# Designing a minibinder against a putative bacterial PIN domain protein

The target is a putative PIN domain protein from bacteria.

Target sequence: MLLYLDTCCFNRPFDEQAQVKIRLETEAKLHIQQLILEGKYKLAWSYVLDYENNLNPYVERQSRILQWKNIAKKTCNEAESILQEVEKLQKLGLKVVDSLHIACAMYLQCAYIITTDTGMLNKNVPKITVVNPIDFVRKESAA

Starting binder sequence: SRREILEALRELVIRALRTIRRQEAIVASDPAGGPDRERERRQLARQRSQLLQRLEDIEDRLA

A model of the two together, with the target as the first chain:
């Protein structure tokens, strides 16, 4: 099973941890990353993740996140079918960068896109499950 | 639209290039140097080259 974590999910541990929701999202996302290291799930990566990670001015954080690219089983670059899918996703009211993440995850045939971005989570995206890391772990535990 | 998507990608790449240029300036100003700094310089140069190629490809498609 192939998972796509977006940029905000990767960065969650570096966010201010004063809010309980943020701490829980951090713990859940770290657990998912451990399951990937243990081989239960496979990680996807994309050129959009590369671009967004390159925006990070904190070199240590950028480097730690980039190490996950080396673990990824599948990676994508730009493709015409990705751009066509972004055009469709924009009709749902998704922002361009959010649509790019979802389109890459669909292109790679990911089962889940895991995100803390409410813009993605609140849209009914066909063909892929968009999920908060807390909810993913809850479903994983129930299985 | 296709043009909106390409313009968003162009802006993202331009912002990434600005960040890399700032990082390159920091590494270049370090008088100590050493093999870790040289590895970092090579990584930043590689990232910059890749992003410049991406920017050229995007701009060709916008032309």
């Amino acid at each position: 099973m192939l998972l796509y974590l977006d940029t905000c999910c990767f960065n969650r541990p570096f966010d201010e941890q004063a809010q309980v929701k943020i701490r829980l999202e951090t713990e859940a996302k770290l657990h998912i990353q451990q399951l990937i290291l243990e081989g239960k799930y496979k990680l996807a990566w994309s050129y959009v993740l590369d671009y967004e990670n390159n925006l990070n001015p904190y070199v240590e954080r950028q480097s730690r996140i980039l190490q996950w690219k080396n673990i990824a089983k599948k990676t994508c670059n730009e493709a015409e079918s990705i751009l066509q899918e972004v055009e469709k996703l924009q009709k749902l009211g998704l922002k361009v960068v959010d649509s790019l993440h979802i389109a890459c995850a669909m292109y790679l045939q990911c089962a889940y896109i895991i995100t803390t971005d409410t813009g993605m989570l609140n849209k009914n995206v066909p063909k892929i499950t968009v999920v908060n890391p807390i909810d993913f772990v809850r479903k994983e535990s129930a299985a | 639209s296709r043009r909106e998507i390409l313009e968003a990608l162009r802006e993202l790449v331009i912002r990434a290039l600005r960040t890399i240029r700032r990082q390159e300036a920091i590494v270049a100003s370090d008088p100590a140097g050493g093999p870790d700094r040289e590895r970092e310089r090579r990584q930043l140069a590689r990232q910059r080259s890749q992003l410049l190629q991406r920017l050229e490809d995007i701009e060709d498609r916008l032309a």

All structures and changes in binding described here are computed, and none has been checked by experiment.

## 1. S29A

S29, on the binder's first helix, makes no lasting contact with the target. With S29A, predicted affinity holds about level. Alanine makes no steady contact either, which probably explains the indifference. The starting design remains the running best.

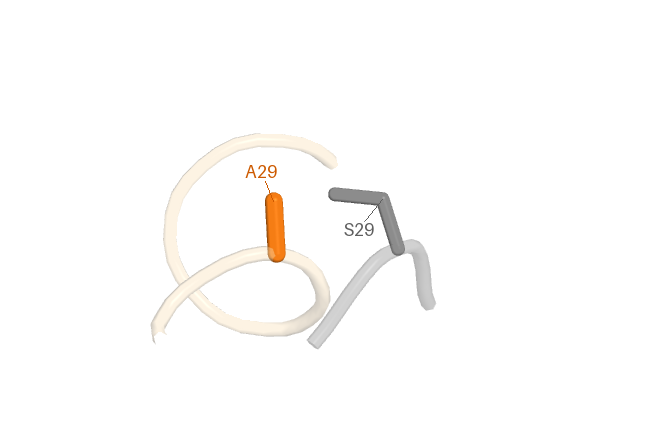
S29A, with no target residue near enough to draw; close-ups show old side chains in gray, new ones in orange and target residues in blue. These views use one predicted model apiece and draw its polar contacts as dashes; the text counts only contacts that most of the models share.

## 2. L12F

L12, on the first helix, only grazes target E52 and L55. In the L12F variant, predicted recognition of the target is far poorer. Phenylalanine rests against target Y51, E52, L55 and V97, so more contact need not mean a better fit. The ring may be too bulky here, and leucine stays.

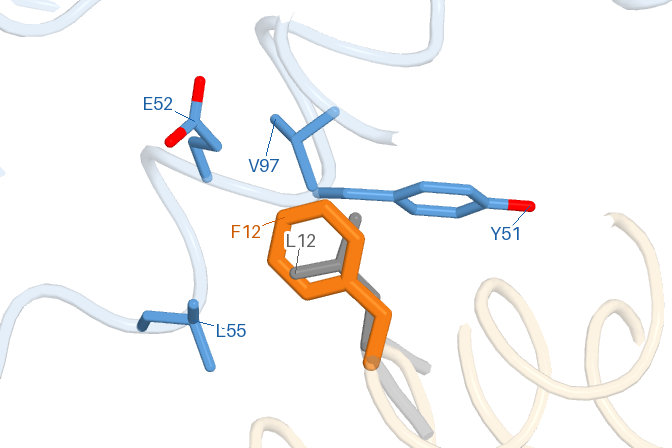
L12F beside target Y51, E52, L55 and V97.

## 3. V13I and R15Y

On the first helix, V13 lies against target Y51 and R15 against target L55. Together, V13I and R15Y weaken the modelled interaction. Both new side chains keep the same partners, so the contacts do not explain the loss, and this variant cannot separate the substitutions. The pair is dropped.

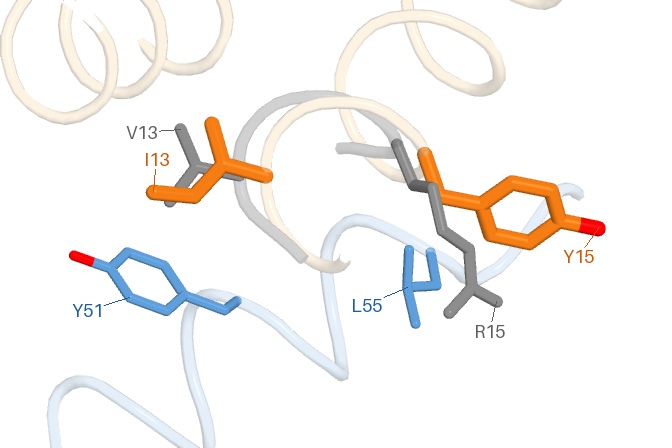
V13I and R15Y with target Y51 and L55.

## 4. I26E

I26, on the first helix, has no steady target partner. After I26E, computed affinity is about the same. Glutamate finds no partner either, so its charge probably matters little to the interface. The starting design is still the running best.

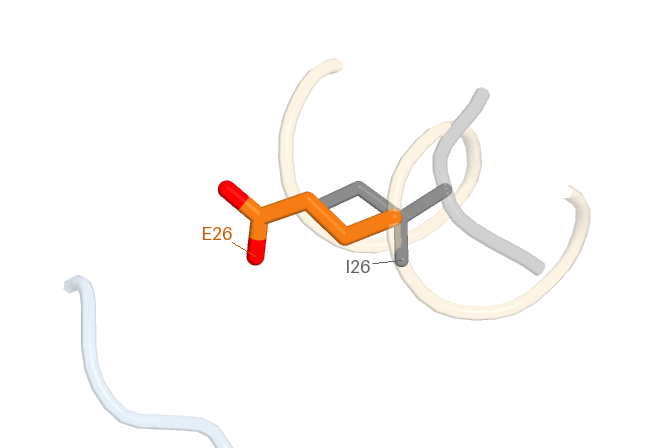
I26E, with no target residue close enough to show.

## 5. Q23D

Q23, on the first helix, leans on target V59. In the Q23D variant, predicted recognition is much poorer, and the binder cannot be placed reliably. Aspartate is shorter and charged, and may suit neither that nonpolar valine nor the nearby backbone carbonyls. Glutamine is retained.

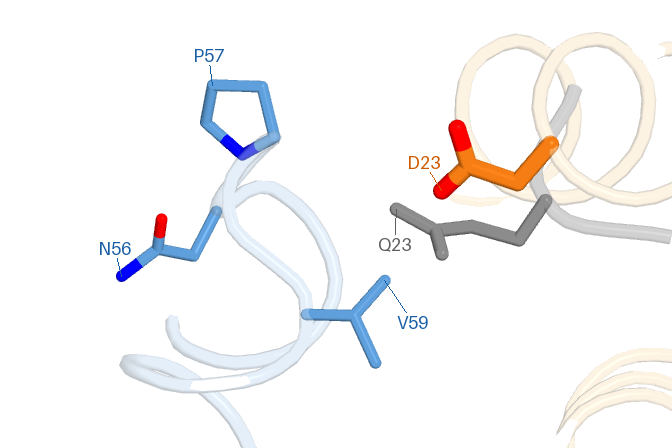
Q23D near target N56, P57 and V59.

## 6. L9A and Q47S

L9, on the first helix, nestles against target Y51 and L100, while Q47, on the second, brushes target N54, Q62 and L66. Combining L9A and Q47S greatly weakens the predicted interaction and leaves the binding geometry uncertain. Shortening both side chains could cost nonpolar packing and polar reach, though neither can be blamed alone. Both substitutions are discarded.

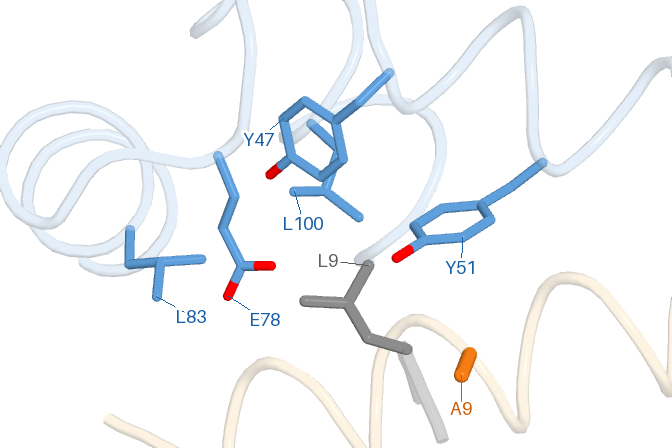
L9A among target Y47, Y51, E78, L83 and L100.

## 7. V13I

V13I now appears alone, at the valine touching target Y51. As a result, predicted affinity increases. Isoleucine keeps that contact, and its extra carbon may fit the ring more snugly. Binder I5 also gains contact with target V96, and binder L51 with target N54. This becomes the running best, and suggests that R15Y was the liability in variant 3.

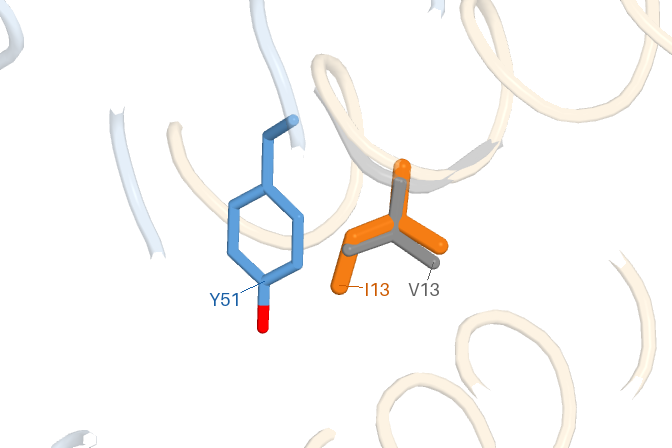
V13I next to target Y51.

## 8. L51A

Binder L51, on the second helix, sits against target Y51 and N54. In the L51A variant, modelled recognition is far poorer. Alanine holds neither contact and probably leaves a gap beside the tyrosine ring. Leucine stays.

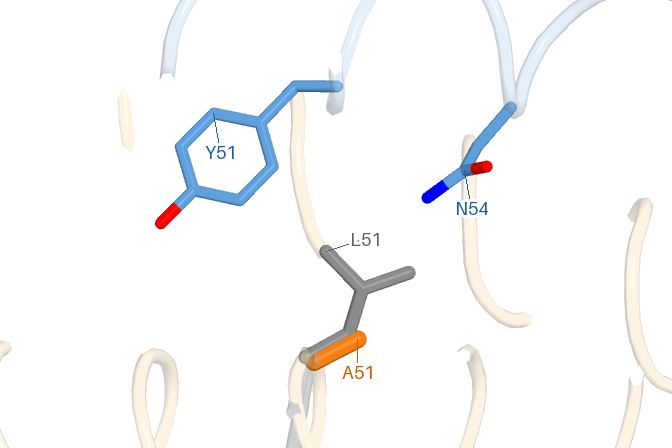
L51A opposite target Y51 and N54.

## 9. A16Q

A16, on the first helix, lies against target N54. The thing to know about A16Q is that it sharply weakens the predicted interaction. No dependable arrangement of the complex emerges. The helix probably passes too close to the target to accommodate glutamine, and the substitution is dropped.

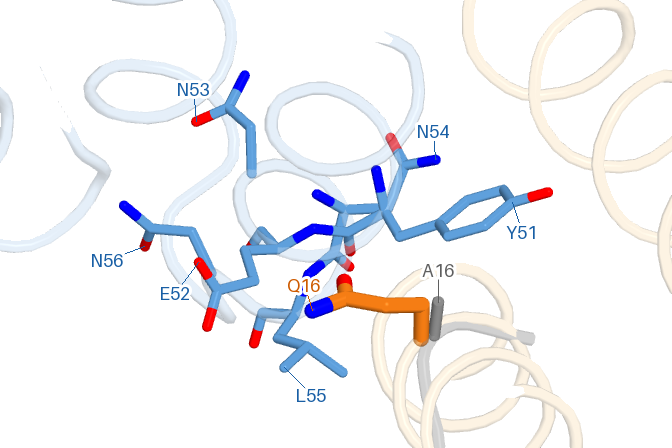
A16Q laid onto the earlier design's pose, near target Y51, N54 and L55.

## 10. A16G and E40L

A16 touches target N54, and E40, on the second helix, touches target V59. As a result of A16G and E40L, predicted affinity increases. Glycine only skims target N54 and L55, and leucine skims target V59 and S63. Binder R39 gains a hydrogen bond to target S63, while binder Q23 and Q47 lose theirs to target P57 and N54.

Glycine may relieve crowding, and leucine may suit the valine better than a charged group does, but their contributions cannot be separated. Both enter the running best.

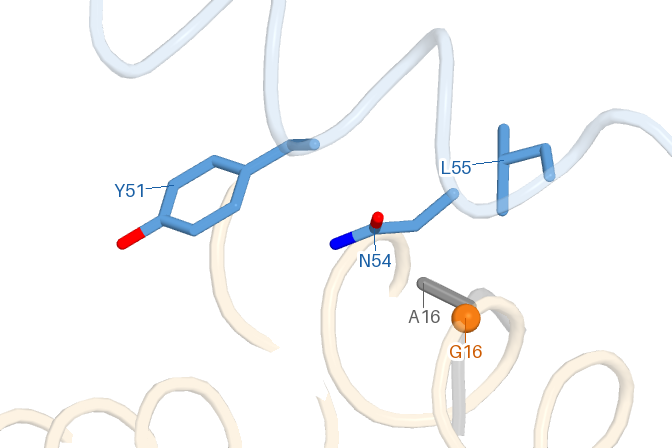
A16G with target Y51, N54 and L55.

## 11. G16R and R54I

G16 lightly touches target N54 and L55. Binder R54, on the second helix, rests on target Y51 and hydrogen-bonds to target N77. With G16R and R54I, predicted recognition is far poorer, and the binder's placement is uncertain. Crowding by arginine would agree with A16Q, although R54I may also contribute. Neither is kept.

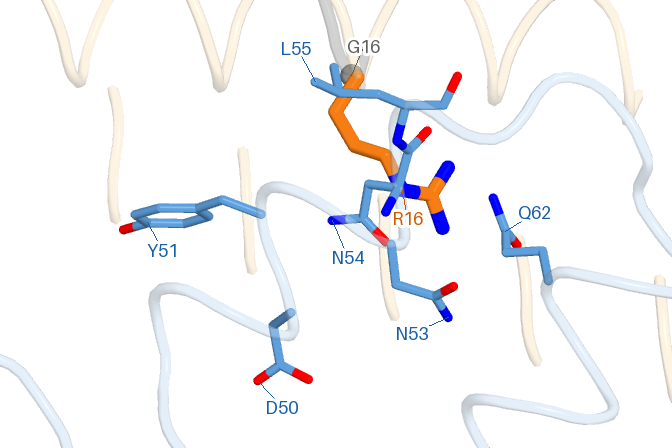
G16R laid onto the earlier design's pose, near target D50, Y51, N54 and L55.

## 12. R2N

R2, at the start of the first helix, forms salt bridges with target E80 and E87, touches target L83 and has a backbone hydrogen bond with E87. R2N weakens the computed interaction. Asparagine keeps the L83 contact and backbone bond, and hydrogen-bonds to E80, but a neutral amide cannot form salt bridges. That likely explains the loss, and arginine stays.

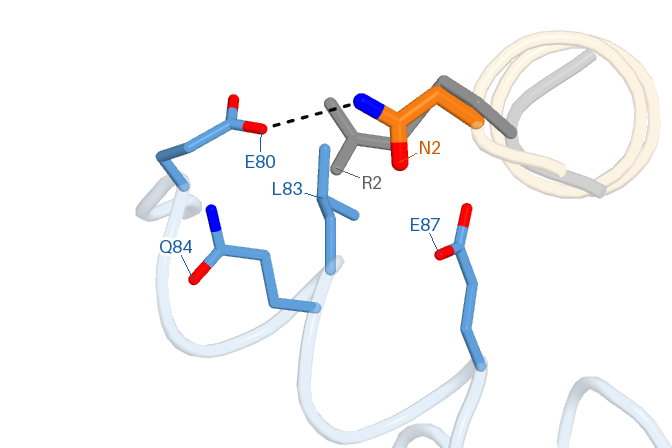
R2N with target E80, L83, Q84 and E87.

## 13. R61I

R61, near the end of the second helix, forms a salt bridge with target E78. As a result of R61I, predicted affinity decreases. Isoleucine finds no steady partner, and binder R54 loses its hydrogen bond to target N77. This loop appears to favor a positive partner, and R61 is retained.

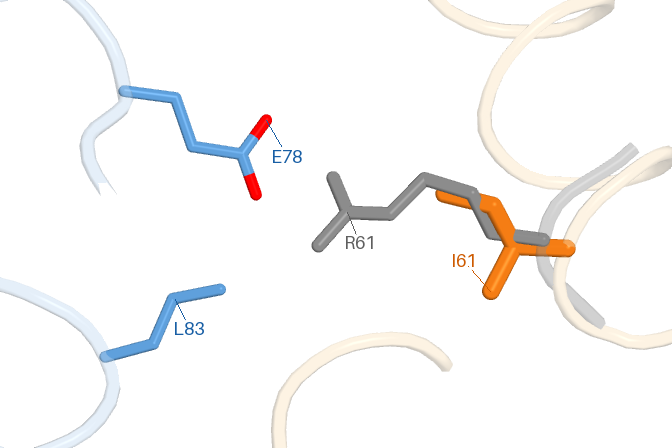
R61I near target E78 and L83.

## 14. R2N and R61W

Binder R2 pairs with target E80 and E87, and binder R61 with target E78. In the variant carrying R2N and R61W, predicted recognition is far poorer. Asparagine keeps only the backbone bond with E87, and tryptophan lies against E78 without balancing its charge. The drop exceeds that of R2N alone, plausibly because both ends of the binder lose their salt bridges. The running best is unchanged.

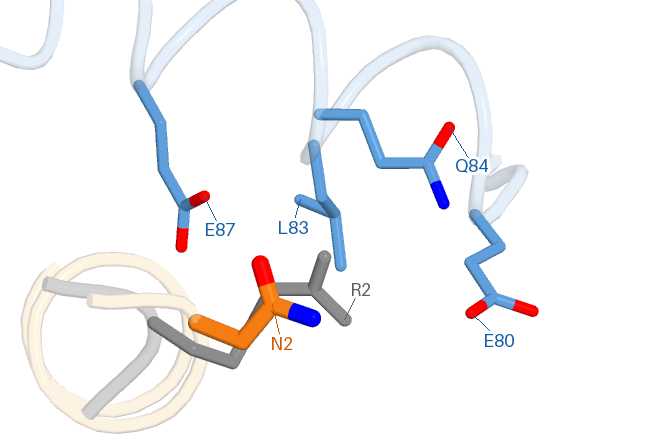
R2N, from the paired variant, with target E80, L83, Q84 and E87.

## 15. T19Y

T19, on the first helix, rests against target L55. The thing to know about T19Y is that it weakens the modelled interaction. Tyrosine still touches L55, but binder Q23 and R39 lose hydrogen bonds to target Q62 and S63. The large ring may shift the binder slightly, and it is not kept.

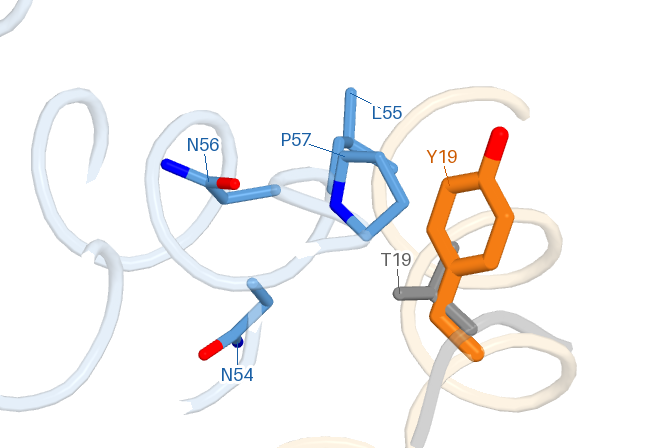
T19Y beside target N54, L55, N56 and P57.

## 16. T19N

T19N replaces the same threonine beside target L55. As a result, predicted affinity increases. Asparagine hydrogen-bonds to the backbone of target N54 and N56. Binder R22 gains a bond to the backbone of target P57, and binder Q47 gains bonds to target N54 and Q62. A compact amide seems to match the exposed backbone better than threonine or tyrosine. This is the new running best.

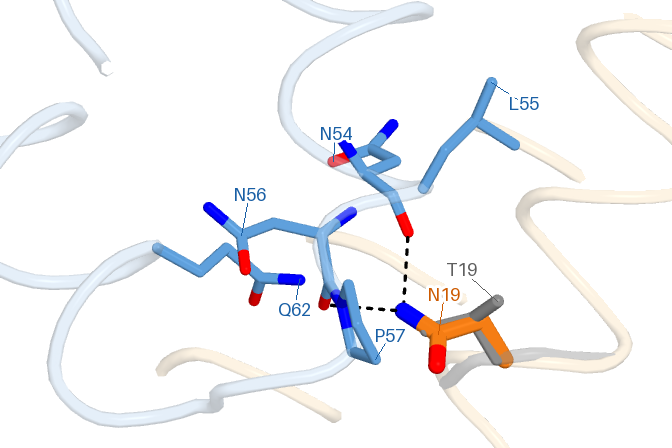
T19N with target N54, L55, N56, P57 and Q62.

## 17. L9M

Binder L9 fits against target Y51 and L100. In the L9M variant, computed recognition is poorer. Methionine makes only glancing contact with target Y47, Y51, E78, L83 and L100. Its flexible, unbranched chain probably fills this site less well, so leucine stays.

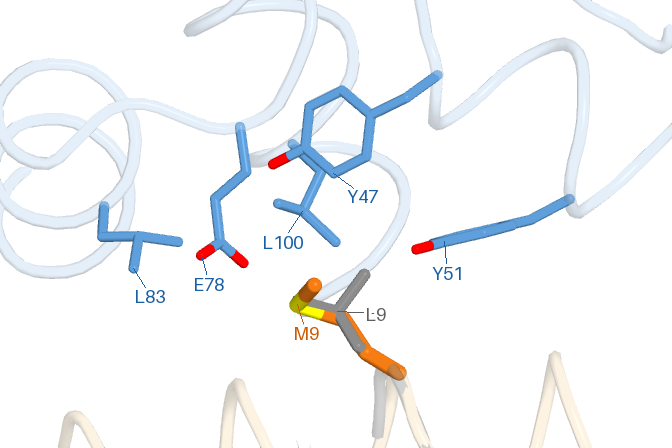
L9M among target Y47, Y51, E78, L83 and L100.

## 18. R54S

Binder R54 lies on target Y51 and hydrogen-bonds to target N77. R54S leaves the predicted interaction about where it was. Serine still touches Y51 and now hydrogen-bonds to it, perhaps offsetting the lost bond to N77. With no clear gain, the running best keeps arginine.

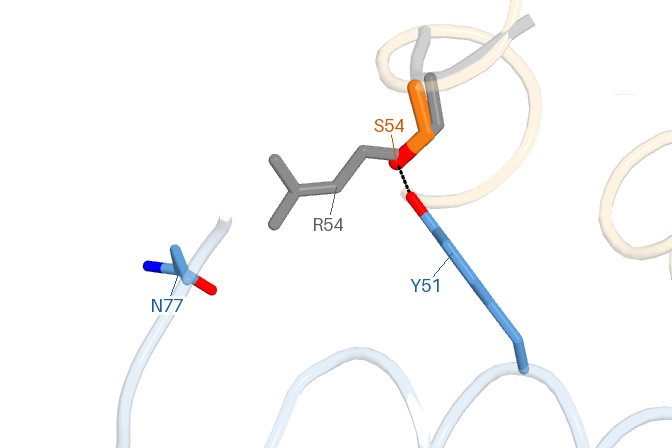
R54S near target Y51 and N77.

## What the target wants from a binder

The overall best is variant 16, which carries V13I, A16G, T19N and E40L. It is predicted to bind far better than the starting design, with a confidently modelled interface.

Final binder sequence: SRREILEALRELIIRGLRNIRRQEAIVASDPAGGPDRERLRRQLARQRSQLLQRLEDIEDRLA

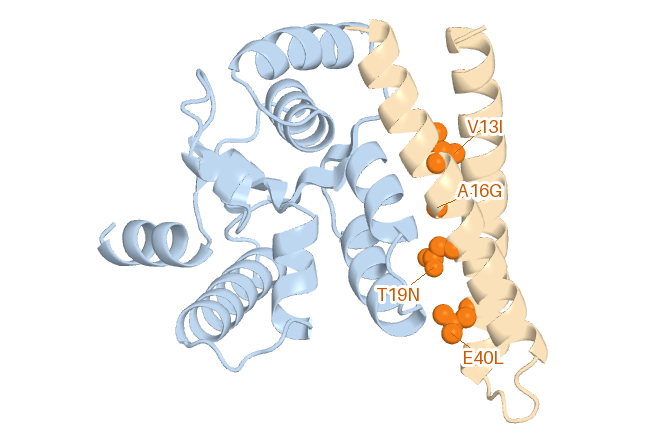
The final complex, with the target in pale blue, the binder in pale orange and side chains that differ from the start as orange spheres.

The predictions favor close-fitting aliphatic side chains around target Y51, supplied by binder L9, L12, I13 and L51. Fit seems to matter more than size, since methionine at 9, phenylalanine at 12 and alanine at 51 all fare worse.

Near target N54 through S63, they favor little or no side chain at binder position 16, and amides that can hydrogen-bond at 19 and 23. Glutamine at 16, tyrosine at 19 and aspartate at 23 are best avoided. Binder L40 meets target V59 in the final model, though its benefit was seen only together with G16.

At the binder's ends, they favor arginine at 2 and 61, facing target E80, E87 and E78. R15 also looks preferable to tyrosine. Binder positions 26, 29 and 54 tolerate the substitutions tried singly there, with little predicted effect on binding.